# Editing an antibody against a clostridial XRE-family regulator

The target was an XRE-family transcriptional regulator from an unclassified Clostridium, possibly just one domain of it.

Target sequence: MNESIIKKQVGARIKKYRQINKFTQFKLGELIDINQRQIALIESGKSYPSLSTLLKMTEVFKCNLSDLFADDLQLDEMQLKQKLKDMIENVDYENCKRLYGVIKNFINI

Starting antibody Fv, heavy and light variable domains: VH: EVQLVESGAEVKKPGASVKVSCKASGYTFTKSEMHWVRQAPGQRLEWMGWIYPDSGYTKYSQKFQDRVTITRDTSASTAYMELSSLRSEDTAIYYCARGGYYDDDDDDDDRITALAYWGQGTLVTVSS VL: QSALTQPASVSGSPGQSITISCTGTSSNIGGNNFVSWFQQHPGKAPKLMLYDVSKRASGVSSRFSGSKSGNTASLTISGLQAEDEADYYCSSEDDKGKYVFGGGTKLTVL

Folding the sequences together gives this model.
Amino acid sequence: MNESIIKKQVGARIKKYRQINKFTQFKLGELIDINQRQIALIESGKSYPSLSTLLKMTEVFKCNLSDLFADDLQLDEMQLKQKLKDMIENVDYENCKRLYGVIKNFINI
Amino acid sequence: EVQLVESGAEVKKPGASVKVSCKASGYTFTKSEMHWVRQAPGQRLEWMGWIYPDSGYTKYSQKFQDRVTITRDTSASTAYMELSSLRSEDTAIYYCARGGYYDDDDDDDDRITALAYWGQGTLVTVSS
Amino acid sequence: QSALTQPASVSGSPGQSITISCTGTSSNIGGNNFVSWFQQHPGKAPKLMLYDVSKRASGVSSRFSGSKSGNTASLTISGLQAEDEADYYCSSEDDKGKYVFGGGTKLTVL
Repeated sequence: MNESIIKKQVGARIKKYRQINKFTQFKLGELIDINQRQIALIESGKSYPSLSTLLKMTEVFKCNLSDLFADDLQLDEMQLKQKLKDMIENVDYENCKRLYGVIKNFINI
Repeated sequence: EVQLVESGAEVKKPGASVKVSCKASGYTFTKSEMHWVRQAPGQRLEWMGWIYPDSGYTKYSQKFQDRVTITRDTSASTAYMELSSLRSEDTAIYYCARGGYYDDDDDDDDRITALAYWGQGTLVTVSS
Repeated sequence: QSALTQPASVSGSPGQSITISCTGTSSNIGGNNFVSWFQQHPGKAPKLMLYDVSKRASGVSSRFSGSKSGNTASLTISGLQAEDEADYYCSSEDDKGKYVFGGGTKLTVL
């Protein structure tokens, strides 16, 4: 995966978190002391945010830094199912029991 | 057509304040930064600050931050720059200029950057 | 913030190409920061010529071009004409939304 694709993926997640919080790009820029033009570049994948900028965003979005780098937004149904299967493969018995309970309850919703 | 029309020339004594107005037309006043830039006779351009009229948020040059106040009246589509504690070296032409345009519905290239539209300039003379 | 550094003057003959430099730091010219260029004739407000380093403002001749390398931006005017004689200013916006102008360059067409 090349740098351009990663920048676009990170930018798309930042835009999603900004929109969930109902911030304009200008309002987000006020909150983290970054001009609106830089936020537009980051969201479009034309610029990569500094670590300092990312940390300010996590505080404002009330999320974890890893939430901004998650790559699973681009997975189709088949790929997502395969990822779920792979995750389960290395889970020990006690955690499998816990996970089974969570999934059973979720699916019955 | 975008137009920025500034108030008339002013003569002030040292220690006084001056307030220059800039009336905007031809665009949505609340969605663009309004900048103030001055130029003393024979000298370079100096950026003083900007205001985003929708929120009233301001950014100031470090040089001027203790003496300049930029405000606006959104109902009159007018920005104001007030400079206090005037000195003779504040004799200059004061320009307003339209800056960035903000539209969150566009993905990444919609900011109209740079100071494309300028007022005619307001001469402020500070003399004893 | 100190002014961006420009040469005080540059001269050229009609038809020549000239380049005006604008040097700052990584915090104002370098990186993803945007550079603009303004032309100012005596007694007039500045006129935007280039923005975003290399984009020409509406109605500006293709004789005007811009580039950036490291912490230095450049304005190049090809096919120099008498009406190009003016003062030229660069400006930059840092990532916090603060602007700075260069000291200006007087272009003389001989």

The site spanned helical target residues, including Q25, F26, E30, Q36, R37 and L41, and loop residues such as D33, N35 and K46. At the start, heavy-chain aromatics gathered around target F26, while the light chain met target N35 and R37. Numbering runs sequentially along each chain, without an antibody numbering scheme.

All structures and binding changes described here were computed, not observed. Each round edited the best design so far, the incumbent, and was compared with it.

## Round 1: heavy Y102->S and D107->A

This pair was predicted to be tolerated, with no real gain, so the starting design stayed. Serine still touched target F26 but lacked the tyrosine's contact with Q36. Alanine exchanged a salt bridge to target K15 for a backbone hydrogen bond to Q25. A new bridge from heavy D105 to target R18 may have offset the losses.

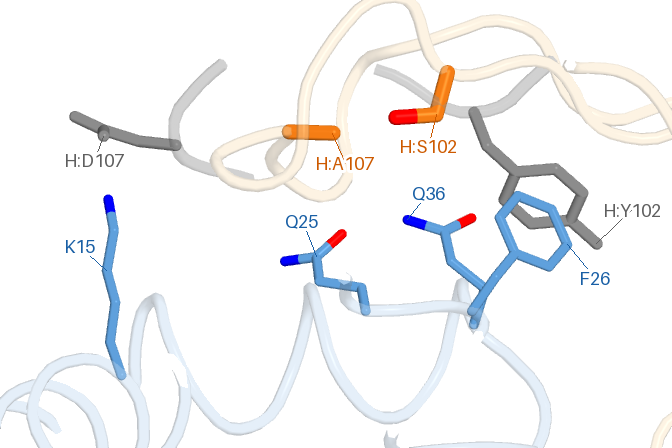
Heavy Y102->S and D107->A with target K15, Q25, F26 and Q36; old side chains are gray, new ones orange and target residues blue. Dashes in these pictures mark polar contacts in a single prediction; the text follows the consensus of the predictions, so the two can differ.

## Round 2: heavy Y102->I and light D95->I

Together these edits were predicted to improve binding, and both entered the incumbent. Heavy I102 preserved the tyrosine's packing against target F26 and Q36. Light I95 kept its backbone hydrogen bonds to target N35 and added packing against I34 and Q38. That extra nonpolar contact plausibly helped, although neither edit was tested alone.

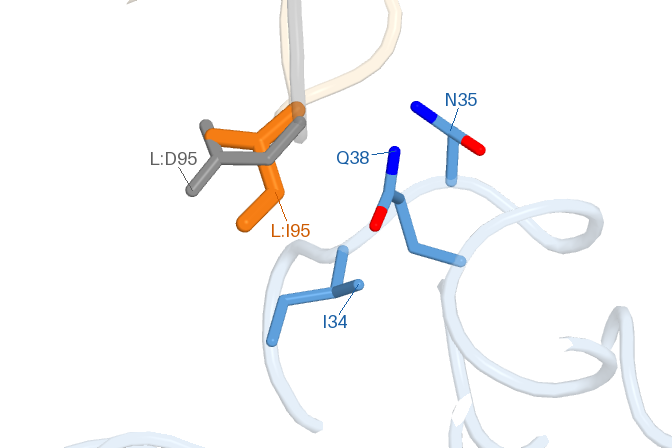
Light D95->I with target I34, N35 and Q38.

## Round 3: light E93->R

Arginine was predicted to be severely damaging and was discarded. The glutamate had rested against target N35, but the edited complex could not be modelled reliably. A longer, positive side chain may have been unwelcome near target R37, with which light E93 had paired in the starting design.

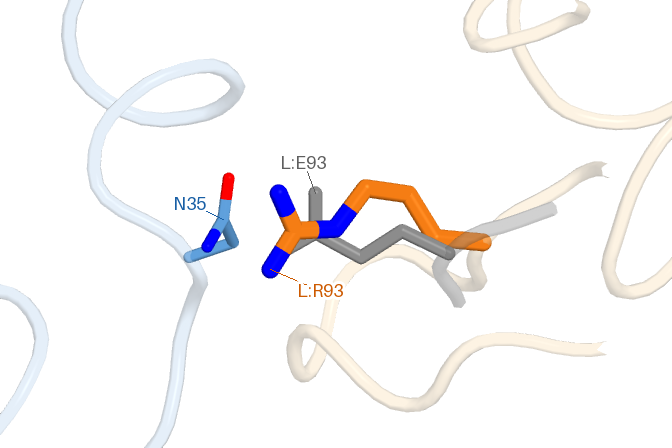
Light E93->R with target N35.

## Round 4: heavy S55->M and D103->N

The pair was predicted to impair binding greatly and was dropped. In CDR-H2, heavy S55 had hydrogen-bonded to target E30, a role methionine cannot fill, while heavy D103 had only grazed target Q36. With no trustworthy new structure, the blame could not be divided.

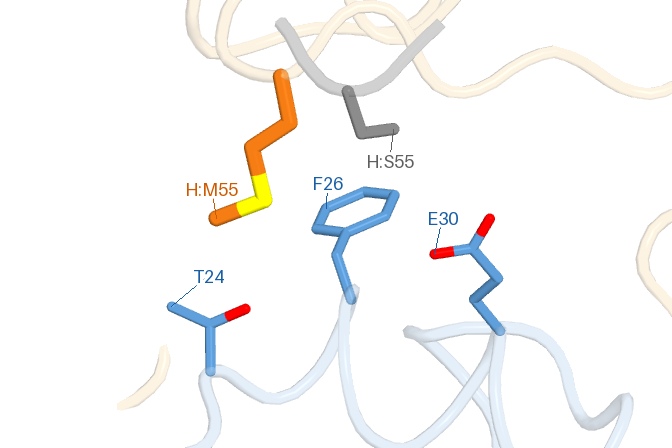
Heavy S55->M with target T24, F26 and E30.

## Round 5: heavy S55->D

On its own, aspartate was predicted to be highly damaging, and the serine stayed. No dependable binding arrangement emerged. Replacing a hydrogen-bond donor beside target E30 with another negative charge would be expected to cause repulsion.

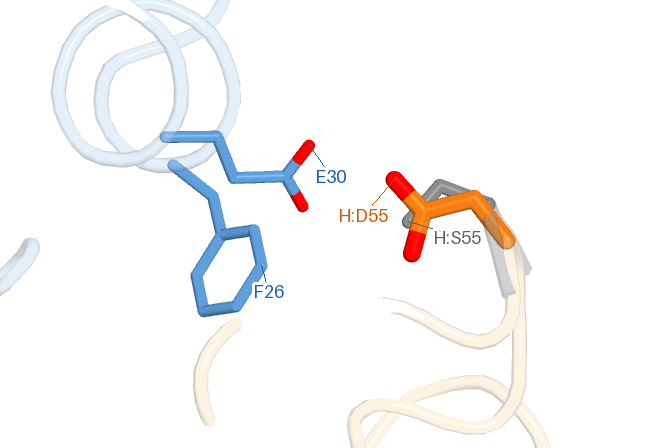
Heavy S55->D with target F26 and E30.

## Round 6: heavy E33->Y and Y52->L

These edits were predicted to impair binding and were not kept. Heavy Y52 had lain against target F26, which heavy E33 only brushed. The antibody's new placement was uncertain, so the contacts did not explain the setback.

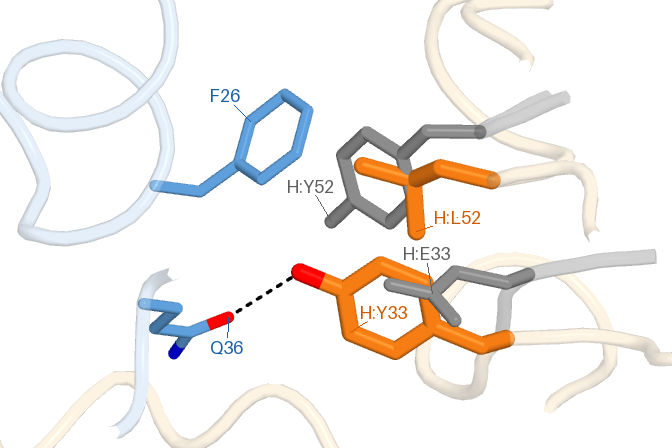
Heavy E33->Y and Y52->L with target F26 and Q36.

## Round 7: heavy K59->T and D106->I

This combination was predicted to be very damaging, leaving the incumbent in place. Both edits removed charges that had formed salt bridges: heavy K59 with target D33, and heavy D106 with target K15. Either loss could have mattered, and the resulting structure was too doubtful to interpret.

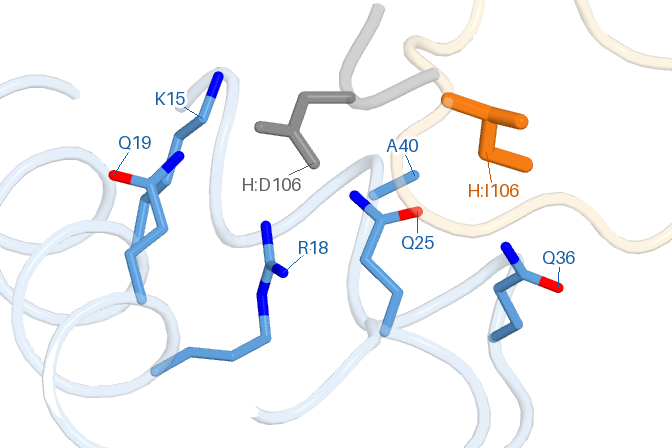
Heavy D106->I with target K15, R18, Q25 and Q36 among the neighbours drawn.

## Round 8: heavy K59->N

Asparagine alone was predicted to impair binding sharply and was rejected. Again the complex could not be placed with confidence. Like threonine, asparagine lacks lysine's reach and charge, so both rounds pointed to the salt bridge with target D33 as an anchor.

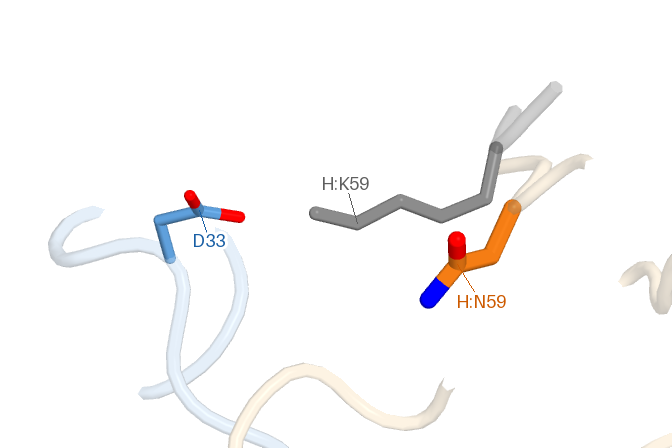
Heavy K59->N with target D33.

## Round 9: heavy Y52->S and light F34->W

The two edits were predicted to be advantageous and were carried forward. Heavy S52 still touched target F26, suggesting that a ring was unnecessary there. In CDR-L1, phenylalanine had been contacting target R37, whereas the broader tryptophan also covered N35, Q38 and L41. Light E93 regained a hydrogen bond to target N35, although light N32 lost one to S47. Wider coverage may explain the gain, but the edits were not separated.

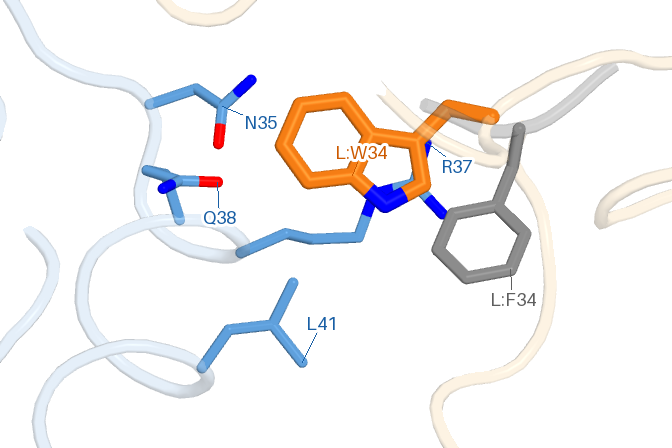
Light F34->W with target N35, R37, Q38 and L41.

## Round 10: heavy E33->L

Leucine was predicted to improve binding and joined the incumbent. The glutamate in CDR-H1 had made no lasting target contact, while leucine packed against target F26. This single edit suggested that the aromatic ring preferred a nonpolar neighbour to a charged one. The earlier tyrosine here had come with heavy Y52->L and in a different background, so it was no clean comparison.

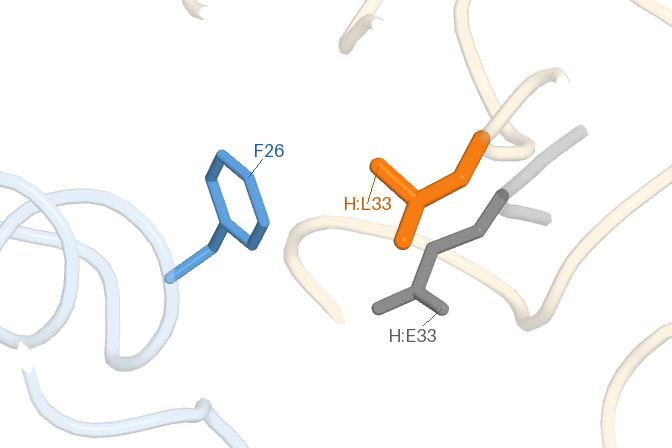
Heavy E33->L with target F26.

## Round 11: heavy D105->K and I112->W

Changing these CDR-H3 residues was predicted to be advantageous, giving a new incumbent. Heavy I112 had not steadily engaged the target, but tryptophan lay across target Q36, R37 and A40. Heavy K105 gave up the aspartate's salt bridge to target R18 and made a backbone hydrogen bond to Q25. Heavy D104 took over the bridge, and heavy I102 gained a backbone hydrogen bond to target Q36. Both the added packing and the loop's rearranged bonds may have contributed.

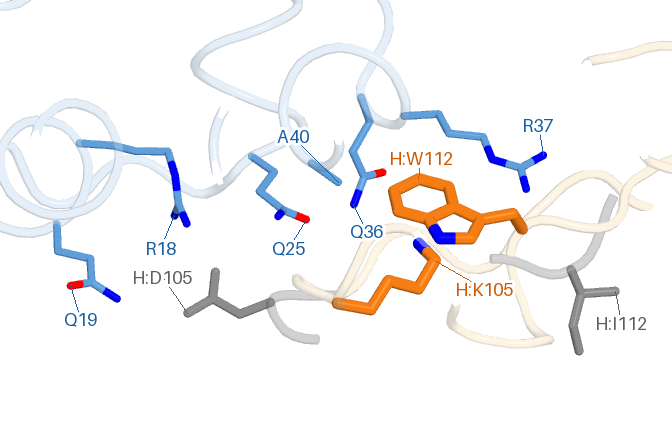
Heavy D105->K and I112->W with target residues including R18, Q25, Q36, R37 and A40.

## Round 12: heavy S55->D and D107->M

This pair was predicted to impair binding severely and was set aside. Heavy S55 had by then only skimmed target F26, and aspartate put a like charge near target E30, supporting the earlier repulsion argument. Heavy D107 had packed against target A40, L41 and K46, hydrogen-bonded to S44 and formed a salt bridge with K46. Methionine merely grazed target A40, and the antibody shifted.

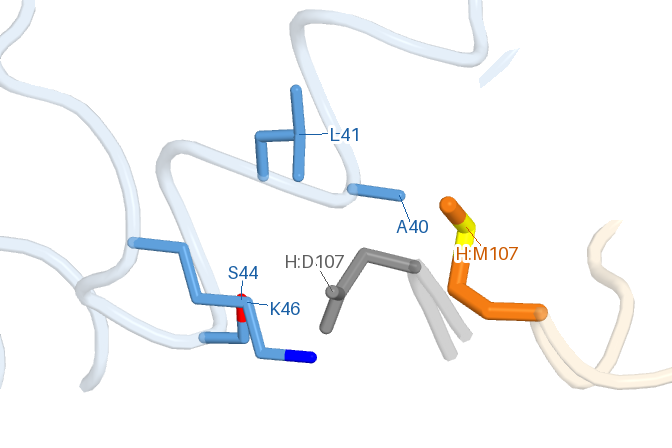
Heavy D107->M with target A40, L41, S44 and K46.

## Round 13: heavy Y57->R and D107->F

These edits were predicted to be strongly damaging and were not retained. Heavy R57 stayed against target E30 and gained a salt bridge to D33, but lost the tyrosine's packing on F26. Heavy F107 touched only target A40, forfeiting the aspartate's polar bonds. CDR-H3 hydrogen bonds to target Q25 and Q36 also disappeared, and the new bridge apparently could not compensate.

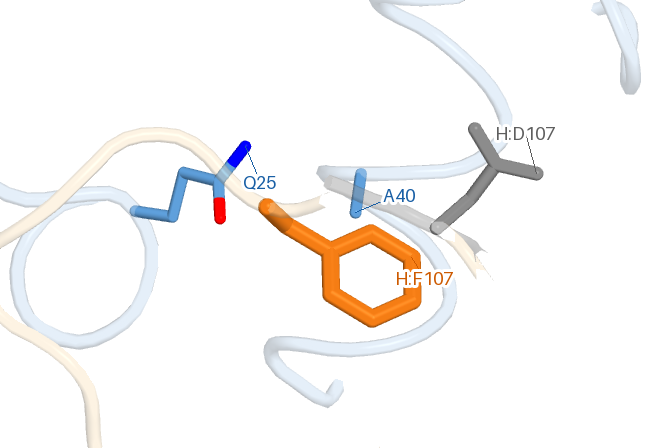
Heavy D107->F with target Q25 and A40, the old binder overlaid on the new pose.

## Round 14: light W34->E and I95->F

The pair was predicted to be tolerated, leaving binding about level and the incumbent unchanged. Light E34 lost the tryptophan's broad packing and scarcely reached target R37. Light F95 kept the backbone bond to target N35 and added packing on Q38. New hydrogen bonds from light G31 to target Q38 and light N33 to target N35 may have helped cover the loss.

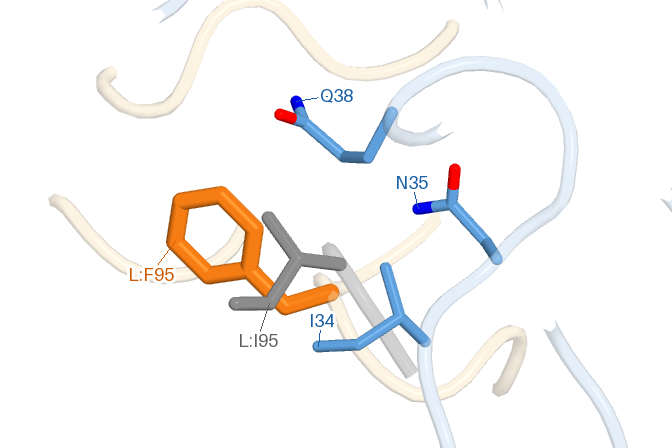
Light I95->F with target I34, N35 and Q38.

## Round 15: heavy I102->S and D104->V

Together these were predicted to be very damaging, and neither was kept. Heavy I102 had engaged target F26 and Q36, while heavy D104 had paired with target R18, packed on T24 and Q25, and hydrogen-bonded to the Q25 backbone. Neither replacement held a steady contact, and the antibody moved. Serine had been tolerated in round 1, which cast suspicion on valine, though the background differed.

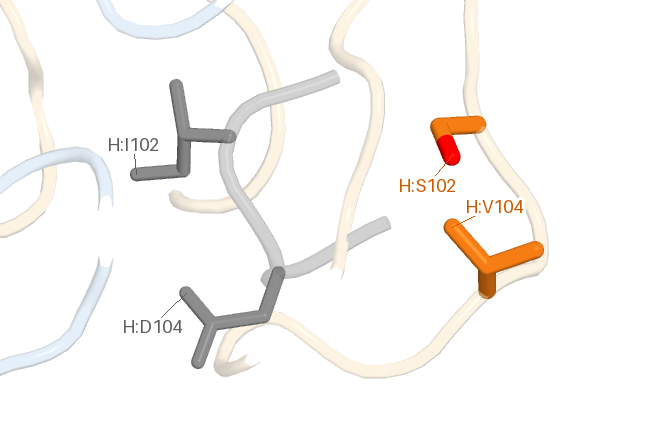
Heavy D104->V and I102->S, the old binder overlaid on the new pose, with no target residue near enough to draw.

## Round 16: heavy I102->F and D104->N

This pairing was also predicted to impair binding greatly and was dropped. Heavy F102 still packed on target F26 but lost the backbone bond to Q36. Heavy N104, despite resembling aspartate in shape, kept no stable contact. Both rounds were consistent with a need for negative charge near target R18, although neither isolated it.

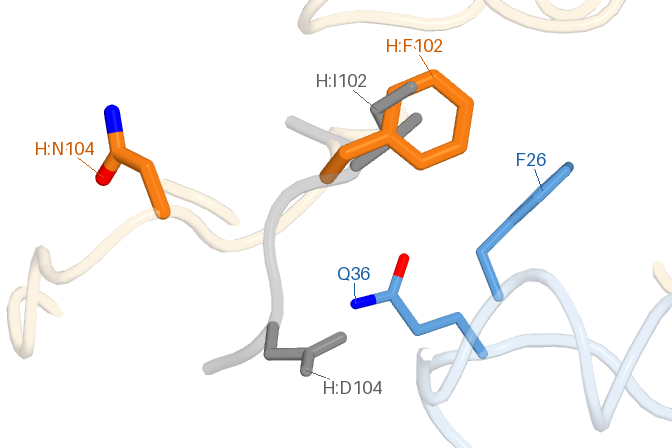
Heavy D104->N and I102->F with target F26 and Q36.

## Round 17: light D52->Y and G97->L

The two edits were predicted to be highly damaging and were discarded. Light D52 had formed a salt bridge with target R37, and light G97 had just brushed target N35. Lost charge pairing or crowding of CDR-L3 could be responsible, but no reliable structure was available to decide.

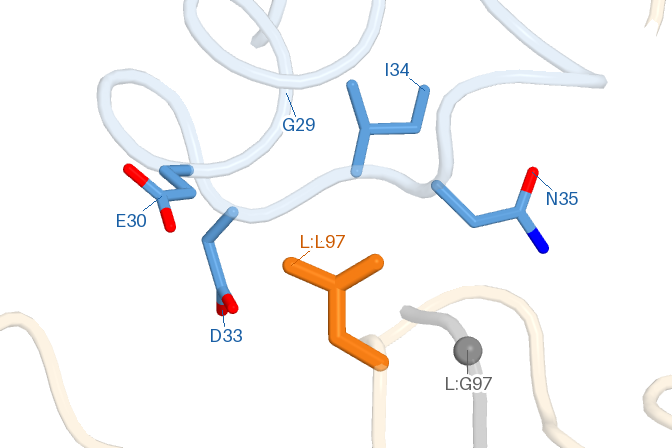
Light G97->L with target residues including D33, I34 and N35.

## The best design and what the target wants

The round 11 incumbent was the best overall, with a confidently modelled interface and far better predicted binding than the start. It carried heavy E33->L, Y52->S, Y102->I, D105->K and I112->W, plus light F34->W and D95->I.

Final sequence: VH: EVQLVESGAEVKKPGASVKVSCKASGYTFTKSLMHWVRQAPGQRLEWMGWISPDSGYTKYSQKFQDRVTITRDTSASTAYMELSSLRSEDTAIYYCARGGYIDDKDDDDDRWTALAYWGQGTLVTVSS VL: QSALTQPASVSGSPGQSITISCTGTSSNIGGNNWVSWFQQHPGKAPKLMLYDVSKRASGVSSRFSGSKSGNTASLTISGLQAEDEADYYCSSEDIKGKYVFGGGTKLTVL

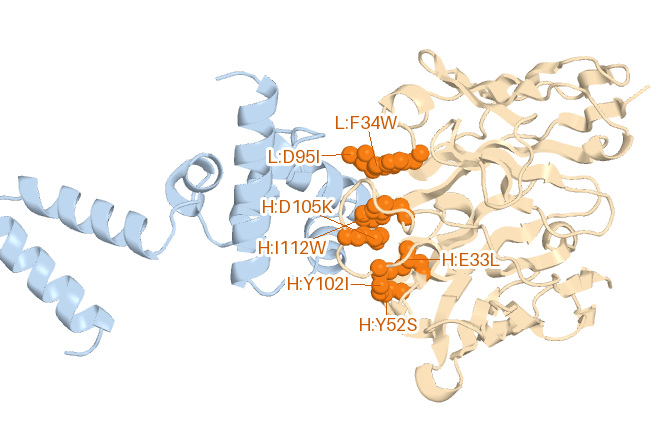
The whole final complex, with the target pale blue, the binder pale orange and side chains that differ from the start as orange spheres.

The predictions favored nonpolar packing around target F26, supplied by heavy L33, W50, Y57 and I102, with leucine the only gain traced to a single edit. They also favored designs with broad rings near target R37, at heavy W112 and light W34, although the latter was replaceable alongside light I95->F. At light 95, a hydrophobic side chain suited the site while the backbone held target N35.

Around this packing, the predictions favored complementary charges: heavy K59 for target D33 and, on evidence from paired edits only, heavy D104 for target R18, heavy D107 for target K46 and light D52 for target R37. They argued against an acid at heavy 55 beside target E30, arginine at light 93, and trading those salt bridges for bulky or neutral side chains.